Mutations at the interface of a nanobody with ribosomal-protein-alanine N-acetyltransferase

Target, the N-acetyltransferase from Bacillales: MRTTDLDRIQEIERASFTVPWSRNAFYGELADNHFARYIVAQRGDLVVGYAGMWLILDEAHITNIAVHPEARRQHVGETLLRYAMAYARSQGAMRMTLEVRVSNAPAQHLYRKLGFTAKGVRRGYYTDNHEDAIIMWAELGQFDGRIDPDEEAGAAAQGDAVPGAGGEKSAEDRRGGRRPGDAGEV

Starting binder, a 126-residue nanobody: EVQLVESGGGLVQPGGSLRLSCAASGRAYNIFDMAWYRQAPGKGRELVAGINLLGDAIYADSVKGRFTISRDNAKNTLYLQMNSLRPEDTAVYYCAASPTINIDFTPLSFENLDYWGQGTLVTVSS

A model of the two together, with the target as the first chain:
């Protein structure tokens, strides 16, 4: 992700979340957070999705995954996550974690397909509707990174690729805020 | 800034083999798509092979079955194993890379690469 992508990234944010991150918040993440890694997906010259993470020691923490509505149902979300996992492994991460809404069954199904397992719950984590978060972990040492066409076709048939909010940290957690449940923008 | 440096070029007889390497240095942590291009004297630059971060690869028809692209993601290093070399393989070979995922699912495409090496010369001559 480059600073020249930020106008398009903000468009994806506005289309994907009820309370999108500002352009300045993304700029601050790229300029000032040395742990942050942001991956973009393109079709030709057009950015169609992104995934963010924090690389902390041997762990990768997904911040969020977002796909432009016009590029959904084309495996962009699954591809972004597979690339994020392969990238994190290439950087020395041994495991990856994310938070996901308990109501987001399609995203949870995708994450289990990719080797994530539920390890806990954060109650009232999302302040927009007081929804609980499932905390999921995956071991990266066993991740091969390849897309399985048969499983991919099945996932696409069951629902759209993770609709913009699969790995979703709260806005407060993305900024290092005091209470994980205080700013649950999506 | 990312810098790409090719090595392993040289003179080889027809039917011989060479292995090209490309090392990425500098701020190389955002390298996703990588490719080999070549340019023969008096011709345009053409794709030889491309590989994404997941290891999915494509080849030009002229090299398919003779060349193998591979990468070491931990070192951000790209390789091209060239077997059964022909005089028409004579070219300058360029390493190229992009910090963005190309979501063109069918076919894979390695266009619009941002970073380019200076090239390494391969000469196939009897």
């Amino acid at each position: 992700m480059r600073t020249t992508d930020l106008d398009r990234i903000q468009e994806i944010e506005r289309a994907s979340f009820t309370v999108p991150w500002s352009r300045n918040a993304f700029y601050g993440e790229l300029a000032d957070n040395h742990f942050a890694r942001y991956i973009v997906a393109q079709r030709g010259d057009l950015v169609v999705g992104y995934a963010g993470m924090w690389l902390i020691l041997d762990e990768a923490h997904i911040t969020n995954i977002a796909v432009h509505p016009e590029a959904r149902r084309q495996h962009v979300g699954e591809t972004l996550l597979r690339y994020a996992m392969a990238y994190a492994r290439s950087q020395g991460a041994m495991r990856m974690t994310l938070e996901v809404r308990v109501s987001n069954a399609p995203a949870q199904h995708l994450y289990r397909k990719l080797g994530f397992t539920a390890k806990g719950v954060r109650r009232g984590y999302y302040t927009d509707n007081h929804e609980d978060a499932i905390i999921m972990w995956a071991e990266l040492g066993q991740f091969d990174g390849r897309i399985d066409p048969d499983e991919e076709a099945g996932a696409a048939a069951q629902g759209d690729a993770v609709p913009g909010a699969g790995g979703e940290k709260s806005a407060e957690d993305r900024r290092g805020g005091r209470r994980p449940g205080d700013a649950g923008e999506v | 800034e990312v810098q790409l440096v090719e090595s392993g070029g040289g003179l080889v007889q027809p039917g011989g083999s060479l292995r090209l390497s490309c090392a990425a240095s500098g701020r190389a942590y955002n390298i996703f798509d990588m490719a080999w291009y070549r340019q023969a004297p008096g011709k345009g630059r053409e794709l030889v092979a491309g590989i994404n971060l997941l290891g999915d690869a494509i080849y030009a028809d002229s090299v398919k079955g003779r060349f193998t692209i591979s990468r070491d993601n931990a070192k951000n290093t790209l390789y091209l194993q060239m077997n059964s070399l022909r005089p028409e393989d004579t070219a300058v070979y360029y390493c190229a890379a992009s910090p963005t995922i190309n979501i063109d699912f069918t076919p894979l495409s390695f266009e619009n690469l941002d970073y380019w090496g200076q090239g390494t010369l391969v000469t196939v001559s009897s």

The site combines a target strand, from Arg37 to Arg43, with a helix bearing Thr79, Tyr83, Ala86 and Tyr87. The binder's CDR3 loop initially forms backbone hydrogen bonds with the strand, while CDR1 and CDR2 cover the helix tyrosines. Numbering is sequential along each chain and follows no antibody scheme. All structures and changes in binding are computed predictions, unconfirmed by measurement.

The first design carries Y29D, N30L, D33I and N52V, and is predicted to bind about as well as the start. Asp29 trades packing against target Arg37 for a salt bridge, and Leu30 settles against the same arginine. Val52 still touches target Tyr83 but loses the asparagine's hydrogen bond, and Ile33 makes no lasting contact. Gains and losses may cancel, and the starting design is retained.

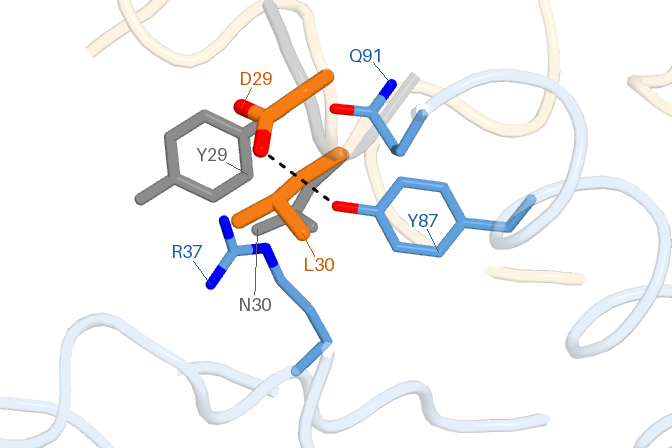
Y29D and N30L near target Arg37, Tyr87 and Gln91, with old side chains gray, new ones orange and target residues blue. These views use one predicted model apiece and draw its polar contacts as dashes; the text counts only contacts that most of the models share.

For E111R alone, the prediction is, in a word, better. Neither side chain holds a contact with the target, so direct interactions do not explain the gain. Elsewhere, binder Pro99, Ile101 and Asp104 gain contacts with target Arg2, Ala41 and Arg43, respectively, suggesting an indirect effect on CDR3. The mutation is carried forward.

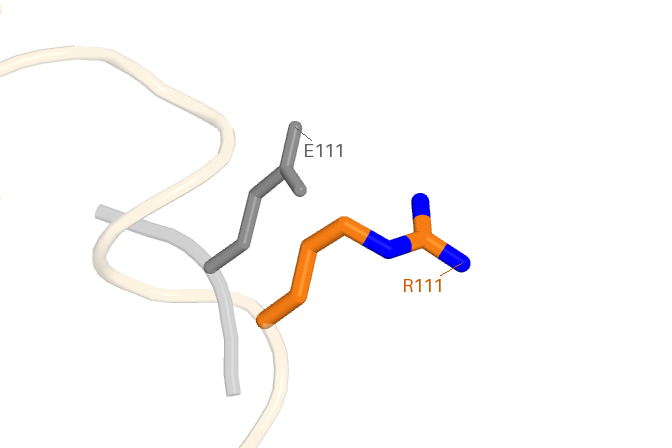
E111R, with no target residue close enough to be drawn.

With L53Y, L54Q, T100E and I103F, predicted affinity falls sharply. In the best design so far, both leucines rest on target Tyr83, Thr100 hydrogen-bonds to target Gln42, and Ile103 fits among target Ala41, Val76 and Thr79. Added bulk or polarity could disturb these contacts, but the variant cannot be placed reliably and the cause remains open.

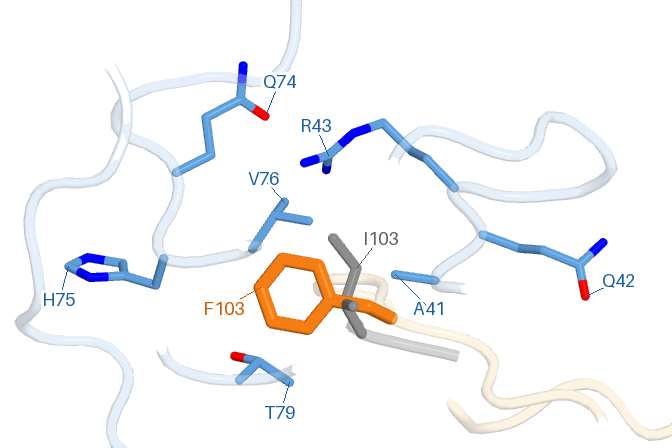
I103F near target Ala41, Gln42, Val76 and Thr79.

The model estimates that L53M with L54R greatly diminishes binding. Met53 keeps the leucine's contacts with target Tyr83 and Tyr87 but loses Ala86. Arg54 only grazes target Tyr83 and Ile147, which Leu54 covered, and binder Asn52 no longer lies against Tyr83. These longer, flexible side chains appear to cover the helix less well.

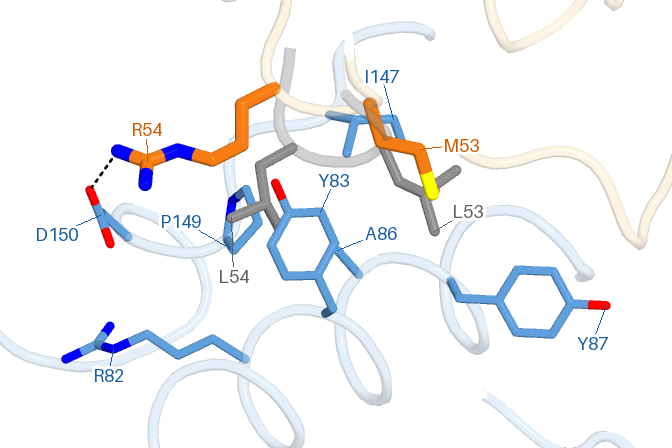
L53M and L54R near target Tyr83, Ala86, Tyr87 and Ile147.

P99S, T100S, I101A and N112D together give a binder expected to be poorer than the best design so far. Ser100 and Ala101 preserve the hydrogen bonds to the strand but give up side-chain packing along it. Ser99 loses contact with target Arg2, and Asp112 loses the hydrogen bond to target Asp45. Any of these losses could contribute.

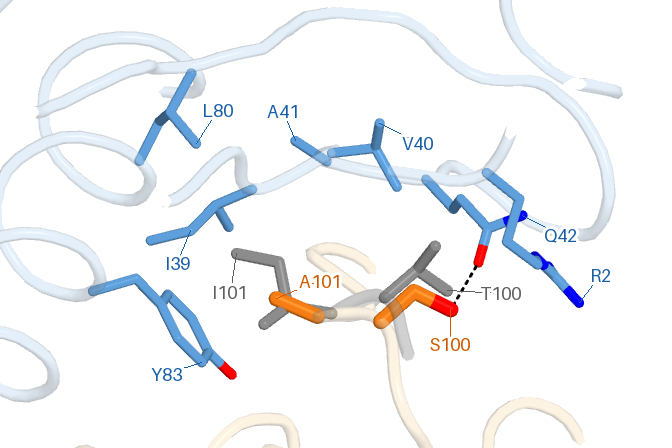
T100S and I101A beside target Ile39 to Gln42 and Tyr83.

For F32L, I101Y, I103L and D104N, the computed verdict is much worse. Before mutation, Phe32 and Ile101 both touch target Ile39, Ile103 lies between strand and helix, and Asp104 forms a salt bridge with target Arg43. Tyrosine may be too large at 101, and asparagine lacks the charge for that bridge, but no dependable structure is available to check either idea.

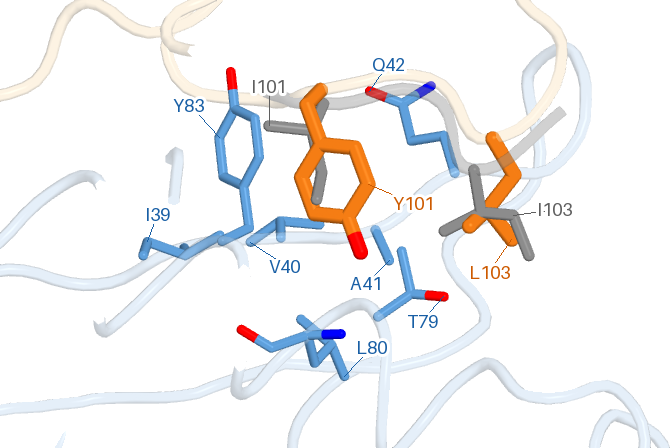
I101Y and I103L near target Ile39, Ala41, Thr79 and Tyr83.

Predicted affinity for the L53W, S98W, P99D and N102S variant drops steeply. Trp53 adds target Ser90 to the leucine's helix contacts, and Asp99 gains a salt bridge with target Arg2, which residue 98 still only brushes. However, Ser102 loses a hydrogen bond to the backbone of target Gly44, and binder Asp104 loses packing against Arg43. These mixed changes do not explain so large a decline.

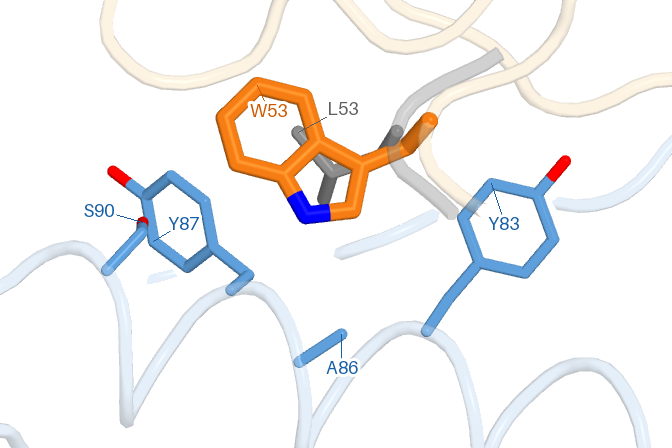
L53W beside target Tyr83, Ala86, Tyr87 and Ser90.

F32Y with T100L is estimated to weaken binding greatly. Tyr32 touches target Ile39 and Tyr87 as phenylalanine did, while Leu100 reaches target Arg2 but cannot make the threonine's hydrogen bond to Gln42. The cost may come from that missing bond, from a hydroxyl in the largely nonpolar contact at 32, or from both.

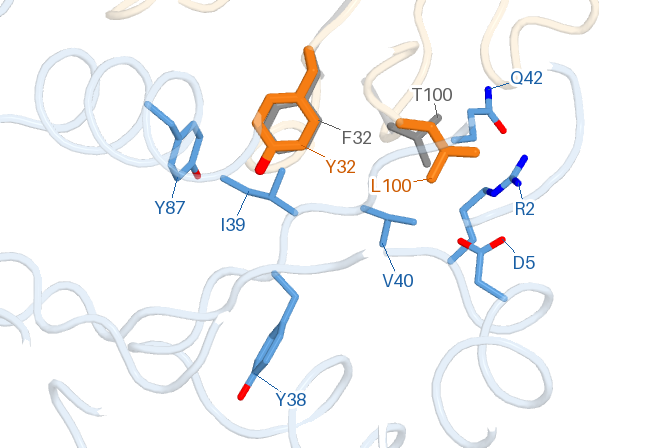
F32Y and T100L near target Arg2, Ile39, Gln42 and Tyr87.

T100S, I101A, N102L and L113F give a binder predicted to surpass the best design so far. Leu102 exchanges the hydrogen bond to target Gly44 for packing against Val40 and Gln42, and the binder shifts. Ala101 keeps a backbone bond to target Val40, while Ser100 and Phe113 have no persistent partner. In CDR1, Asn30 and Phe32 gain contacts with target Tyr87 and Tyr83, respectively. Because T100S and I101A also occur in an earlier, poorer design, their effect may depend on neighbors such as Leu102, though no mutation is isolated here. All four are carried forward.

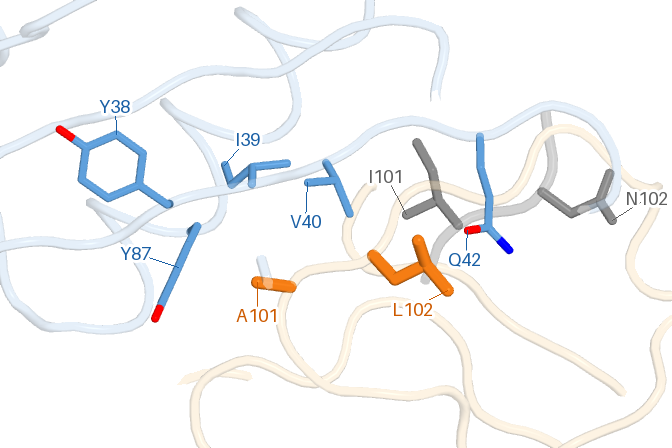
I101A and N102L near target Ile39, Val40 and Gln42, with the earlier binder overlaid on the variant's pose.

The prediction for Y29L, L54D, I103V and D104G is, in short, far worse. Beforehand, Tyr29 touches target Arg37, Tyr87 and Gln91, Leu54 meets Arg82 and Tyr83, and Ile103 sits among Ile39, Ala41, Thr79, Leu80 and Tyr83. Asp104 makes little contact. Losing nonpolar surface at several places is a plausible cause, although the variant has no reliable placement.

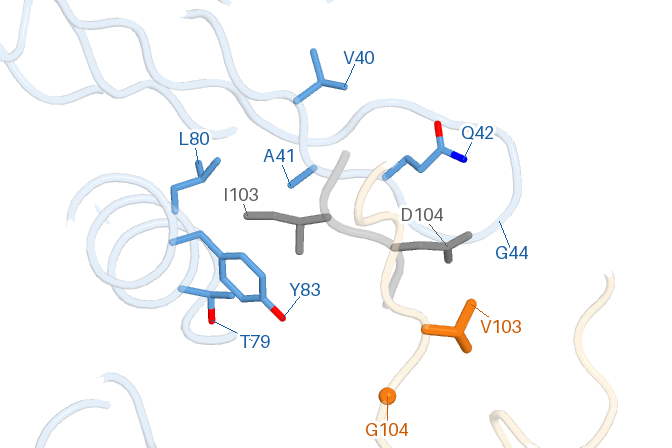
I103V and D104G near target Ala41, Gln42, Thr79 and Tyr83, with the variant overlaid on the earlier design's pose.

With L54Q, G55D, L102E and F105S, predicted affinity goes down markedly. Gly55 has no regular partner, but the other mutations put polar groups where Leu54 meets the target helix, Leu102 meets the strand, and Phe105 meets target Val48, Val76 and Thr79. Those surfaces probably compensate poorly for stripping water from polar side chains, but the modelled complex is too uncertain to show this.

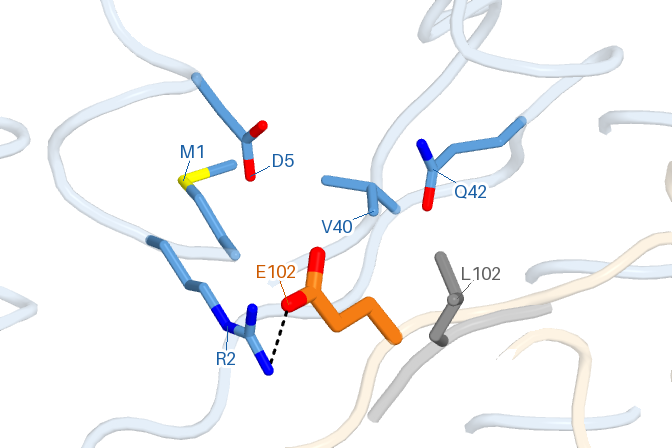
L102E near target Arg2, Asp5, Val40 and Gln42.

The model estimates that L53I with L54R severely reduces binding. The two leucines had covered target Arg82, Tyr83, Ala86 and Tyr87, and no trustworthy arrangement emerges without them. Arg54 may be repelled by target Arg82, but both designs containing it also change position 53, so the effects cannot be separated.

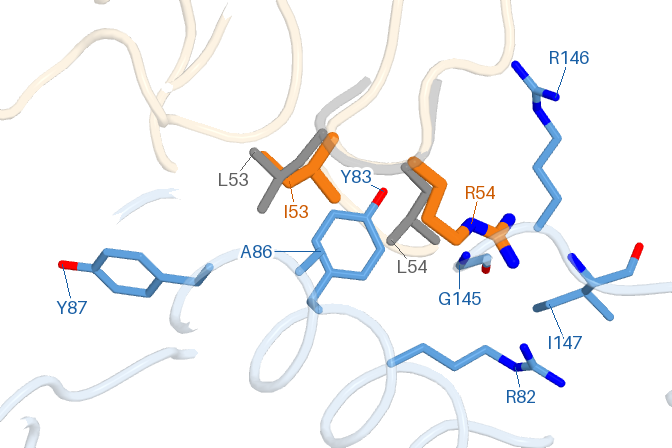
L53I and L54R near target Arg82, Tyr83 and Tyr87, with the variant overlaid on the earlier design's pose.

N112D alone gives a binder expected to be weaker than the best design so far. Asn112 has no stable contact at this stage, whereas Asp112 brings a negative charge close to target Asp45. The binder shifts, and its Asp33 replaces Asn52 as a hydrogen-bond partner of target Tyr83. Charge repulsion is the simplest inference, and it may also contribute to the earlier decline involving N112D.

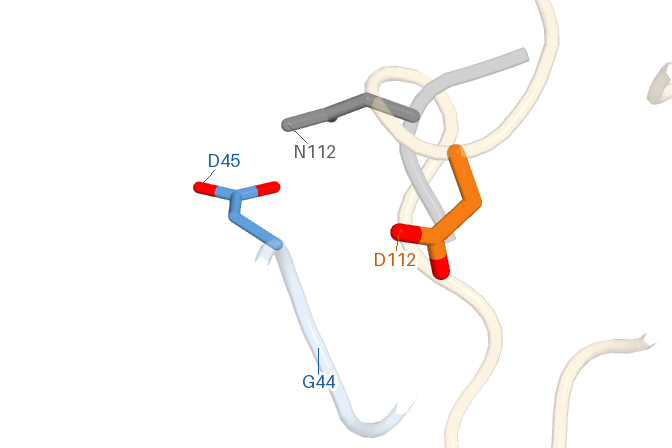
N112D near target Gly44 and Asp45, with the earlier binder overlaid on the variant's pose.

For N30S, S98T, A101G and L102N, the one-word prediction is worse. Gly101 keeps the backbone bond to target Val40 but loses alanine's contact with Ile39, a residue that binder Ile103 also leaves. Ser30 only skims target Tyr87, and residue 98 stays out of contact. Asn102 gains a hydrogen bond to target Gln42, apparently too little to offset the reduced packing.

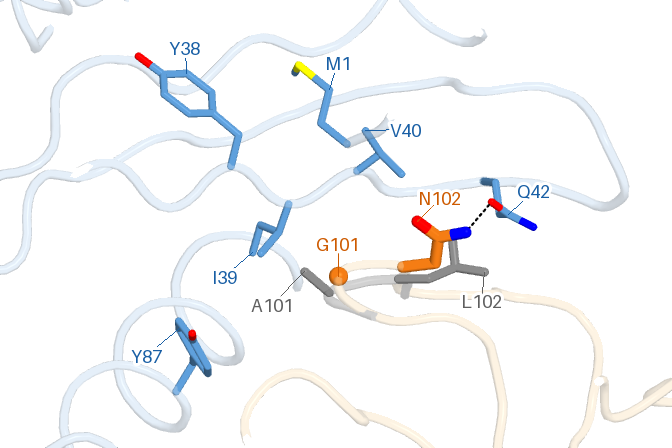
A101G and L102N near target Ile39, Val40 and Gln42.

Predicted affinity for the L54V and I103V variant falls a long way. Val54 retains target Tyr83 but loses Arg82. Val103 preserves the backbone bonds to the strand yet no longer reaches target Ile39, Thr79 or Leu80. Since both replacements remain nonpolar, side-chain reach seems to matter at one or both positions.

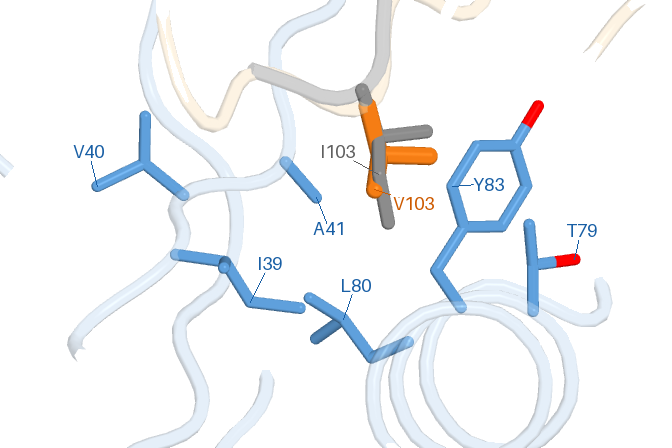
I103V among target Ile39, Ala41, Thr79, Leu80 and Tyr83.

F32I with A57T is estimated to strengthen binding. Ile32 touches the same target residues as phenylalanine, Ile39, Tyr83 and Tyr87, and residue 57 has no sustained contact before or after. The binder shifts so that its Asp33 lies against target Tyr83 and hydrogen-bonds to it, while the backbone bond from Tyr29 moves from target Gln91 to Tyr87. The smaller residue at 32 may permit this adjustment, though Thr57 could act indirectly. Both mutations are carried forward.

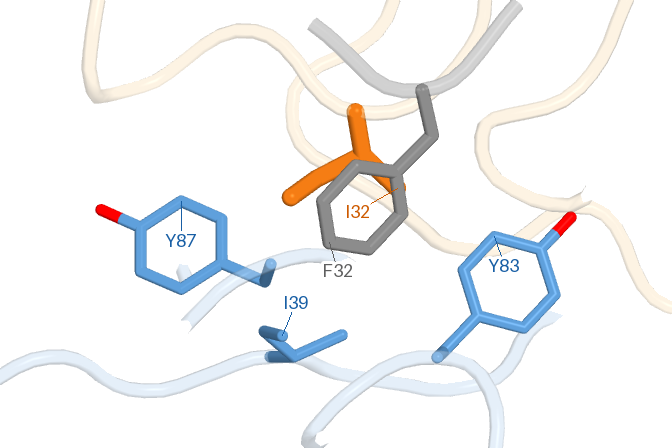
F32I beside target Ile39, Tyr83 and Tyr87.

P99S, A101S, R111E and N112D give a binder predicted to be much poorer than the best design so far. Asn112 now hydrogen-bonds to target Gly44 and Asp45, and Asp112 loses those bonds. Ser99 largely withdraws from target Arg2, and binder Ser100 loses its bond to that arginine, although Ser101 adds one to the backbone of target Val40. Acidic residues at 111 and 112 may be unfavorable near target Asp45, consistent with the single mutations at each position.

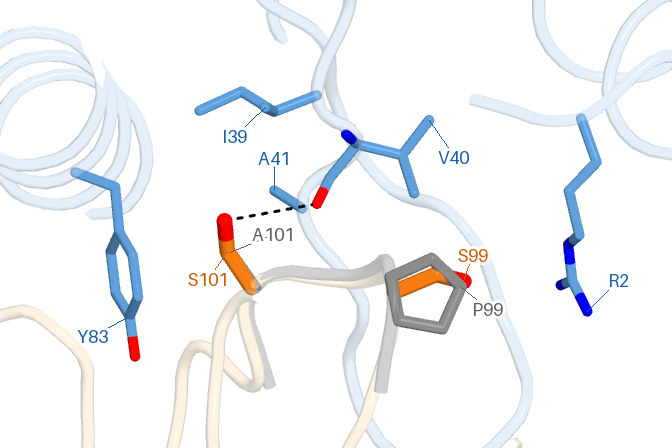
P99S and A101S near target Arg2, Val40 and Tyr83.

For S100D with R111I, the computed outcome is, briefly, far worse. Asp100 keeps serine's hydrogen bond to target Gln42 and forms a salt bridge with Arg2, but it also approaches the negative charge of target Asp5. Ile111 loses arginine's faint contact with target Asp45, and binder Asn112 loses its bond to that residue. Repulsion and a disturbed loop may outweigh the new salt bridge.

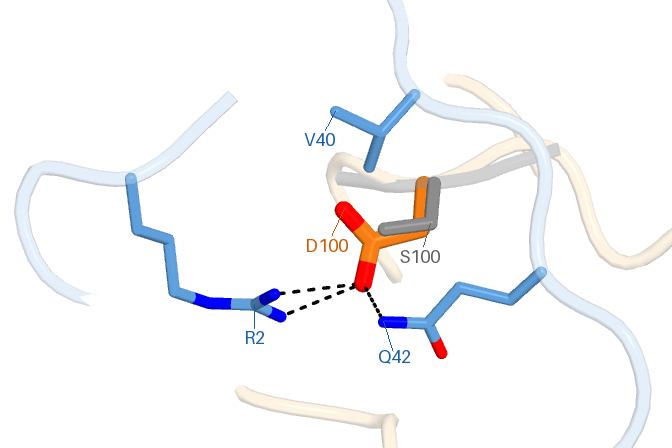
S100D near target Arg2, Val40 and Gln42.

The best design overall carries F32I, A57T, T100S, I101A, N102L, E111R and L113F. It is predicted to bind far better than the start, and its interface is modelled with confidence.

Final sequence: EVQLVESGGGLVQPGGSLRLSCAASGRAYNIIDMAWYRQAPGKGRELVAGINLLGDTIYADSVKGRFTISRDNAKNTLYLQMNSLRPEDTAVYYCAASPSALIDFTPLSFRNFDYWGQGTLVTVSS

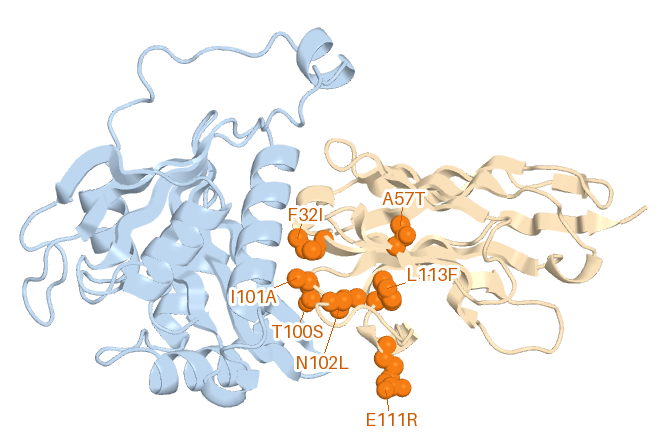
The whole final complex, with the target pale blue, the binder pale orange and side chains that differ from the start as orange spheres.

The predictions favor a binder that pairs its CDR3 backbone with target Val40 and Gln42, through positions 101 and 103, and covers the neighboring helix with closely fitting aliphatic side chains. Binder Leu53 and Leu54 lie around target Tyr83, Ile103 sits between strand and helix, and Ile32 spans target Ile39 and the two tyrosines. Every design that alters 53, 54 or 103 fares much worse, even with conservative replacements, although none changes one of them alone. Along the strand, the favored combination is a small hydroxyl residue at 100, alanine at 101 and leucine at 102.

Around this core, the favored design pairs binder Asp33 with target Tyr83, Asp104 with Arg43, Asp114 with Arg2, and Asn112 with Gly44 and Asp45. The clearest individual preferences are arginine over glutamate at 111 and asparagine over aspartate at 112. With less certainty, the predictions also discourage polar or shorter residues at 54, reshaped side chains at 53 and 103, and acidic or larger residues at 100. An added salt bridge does not by itself signal a gain in predicted binding at this site.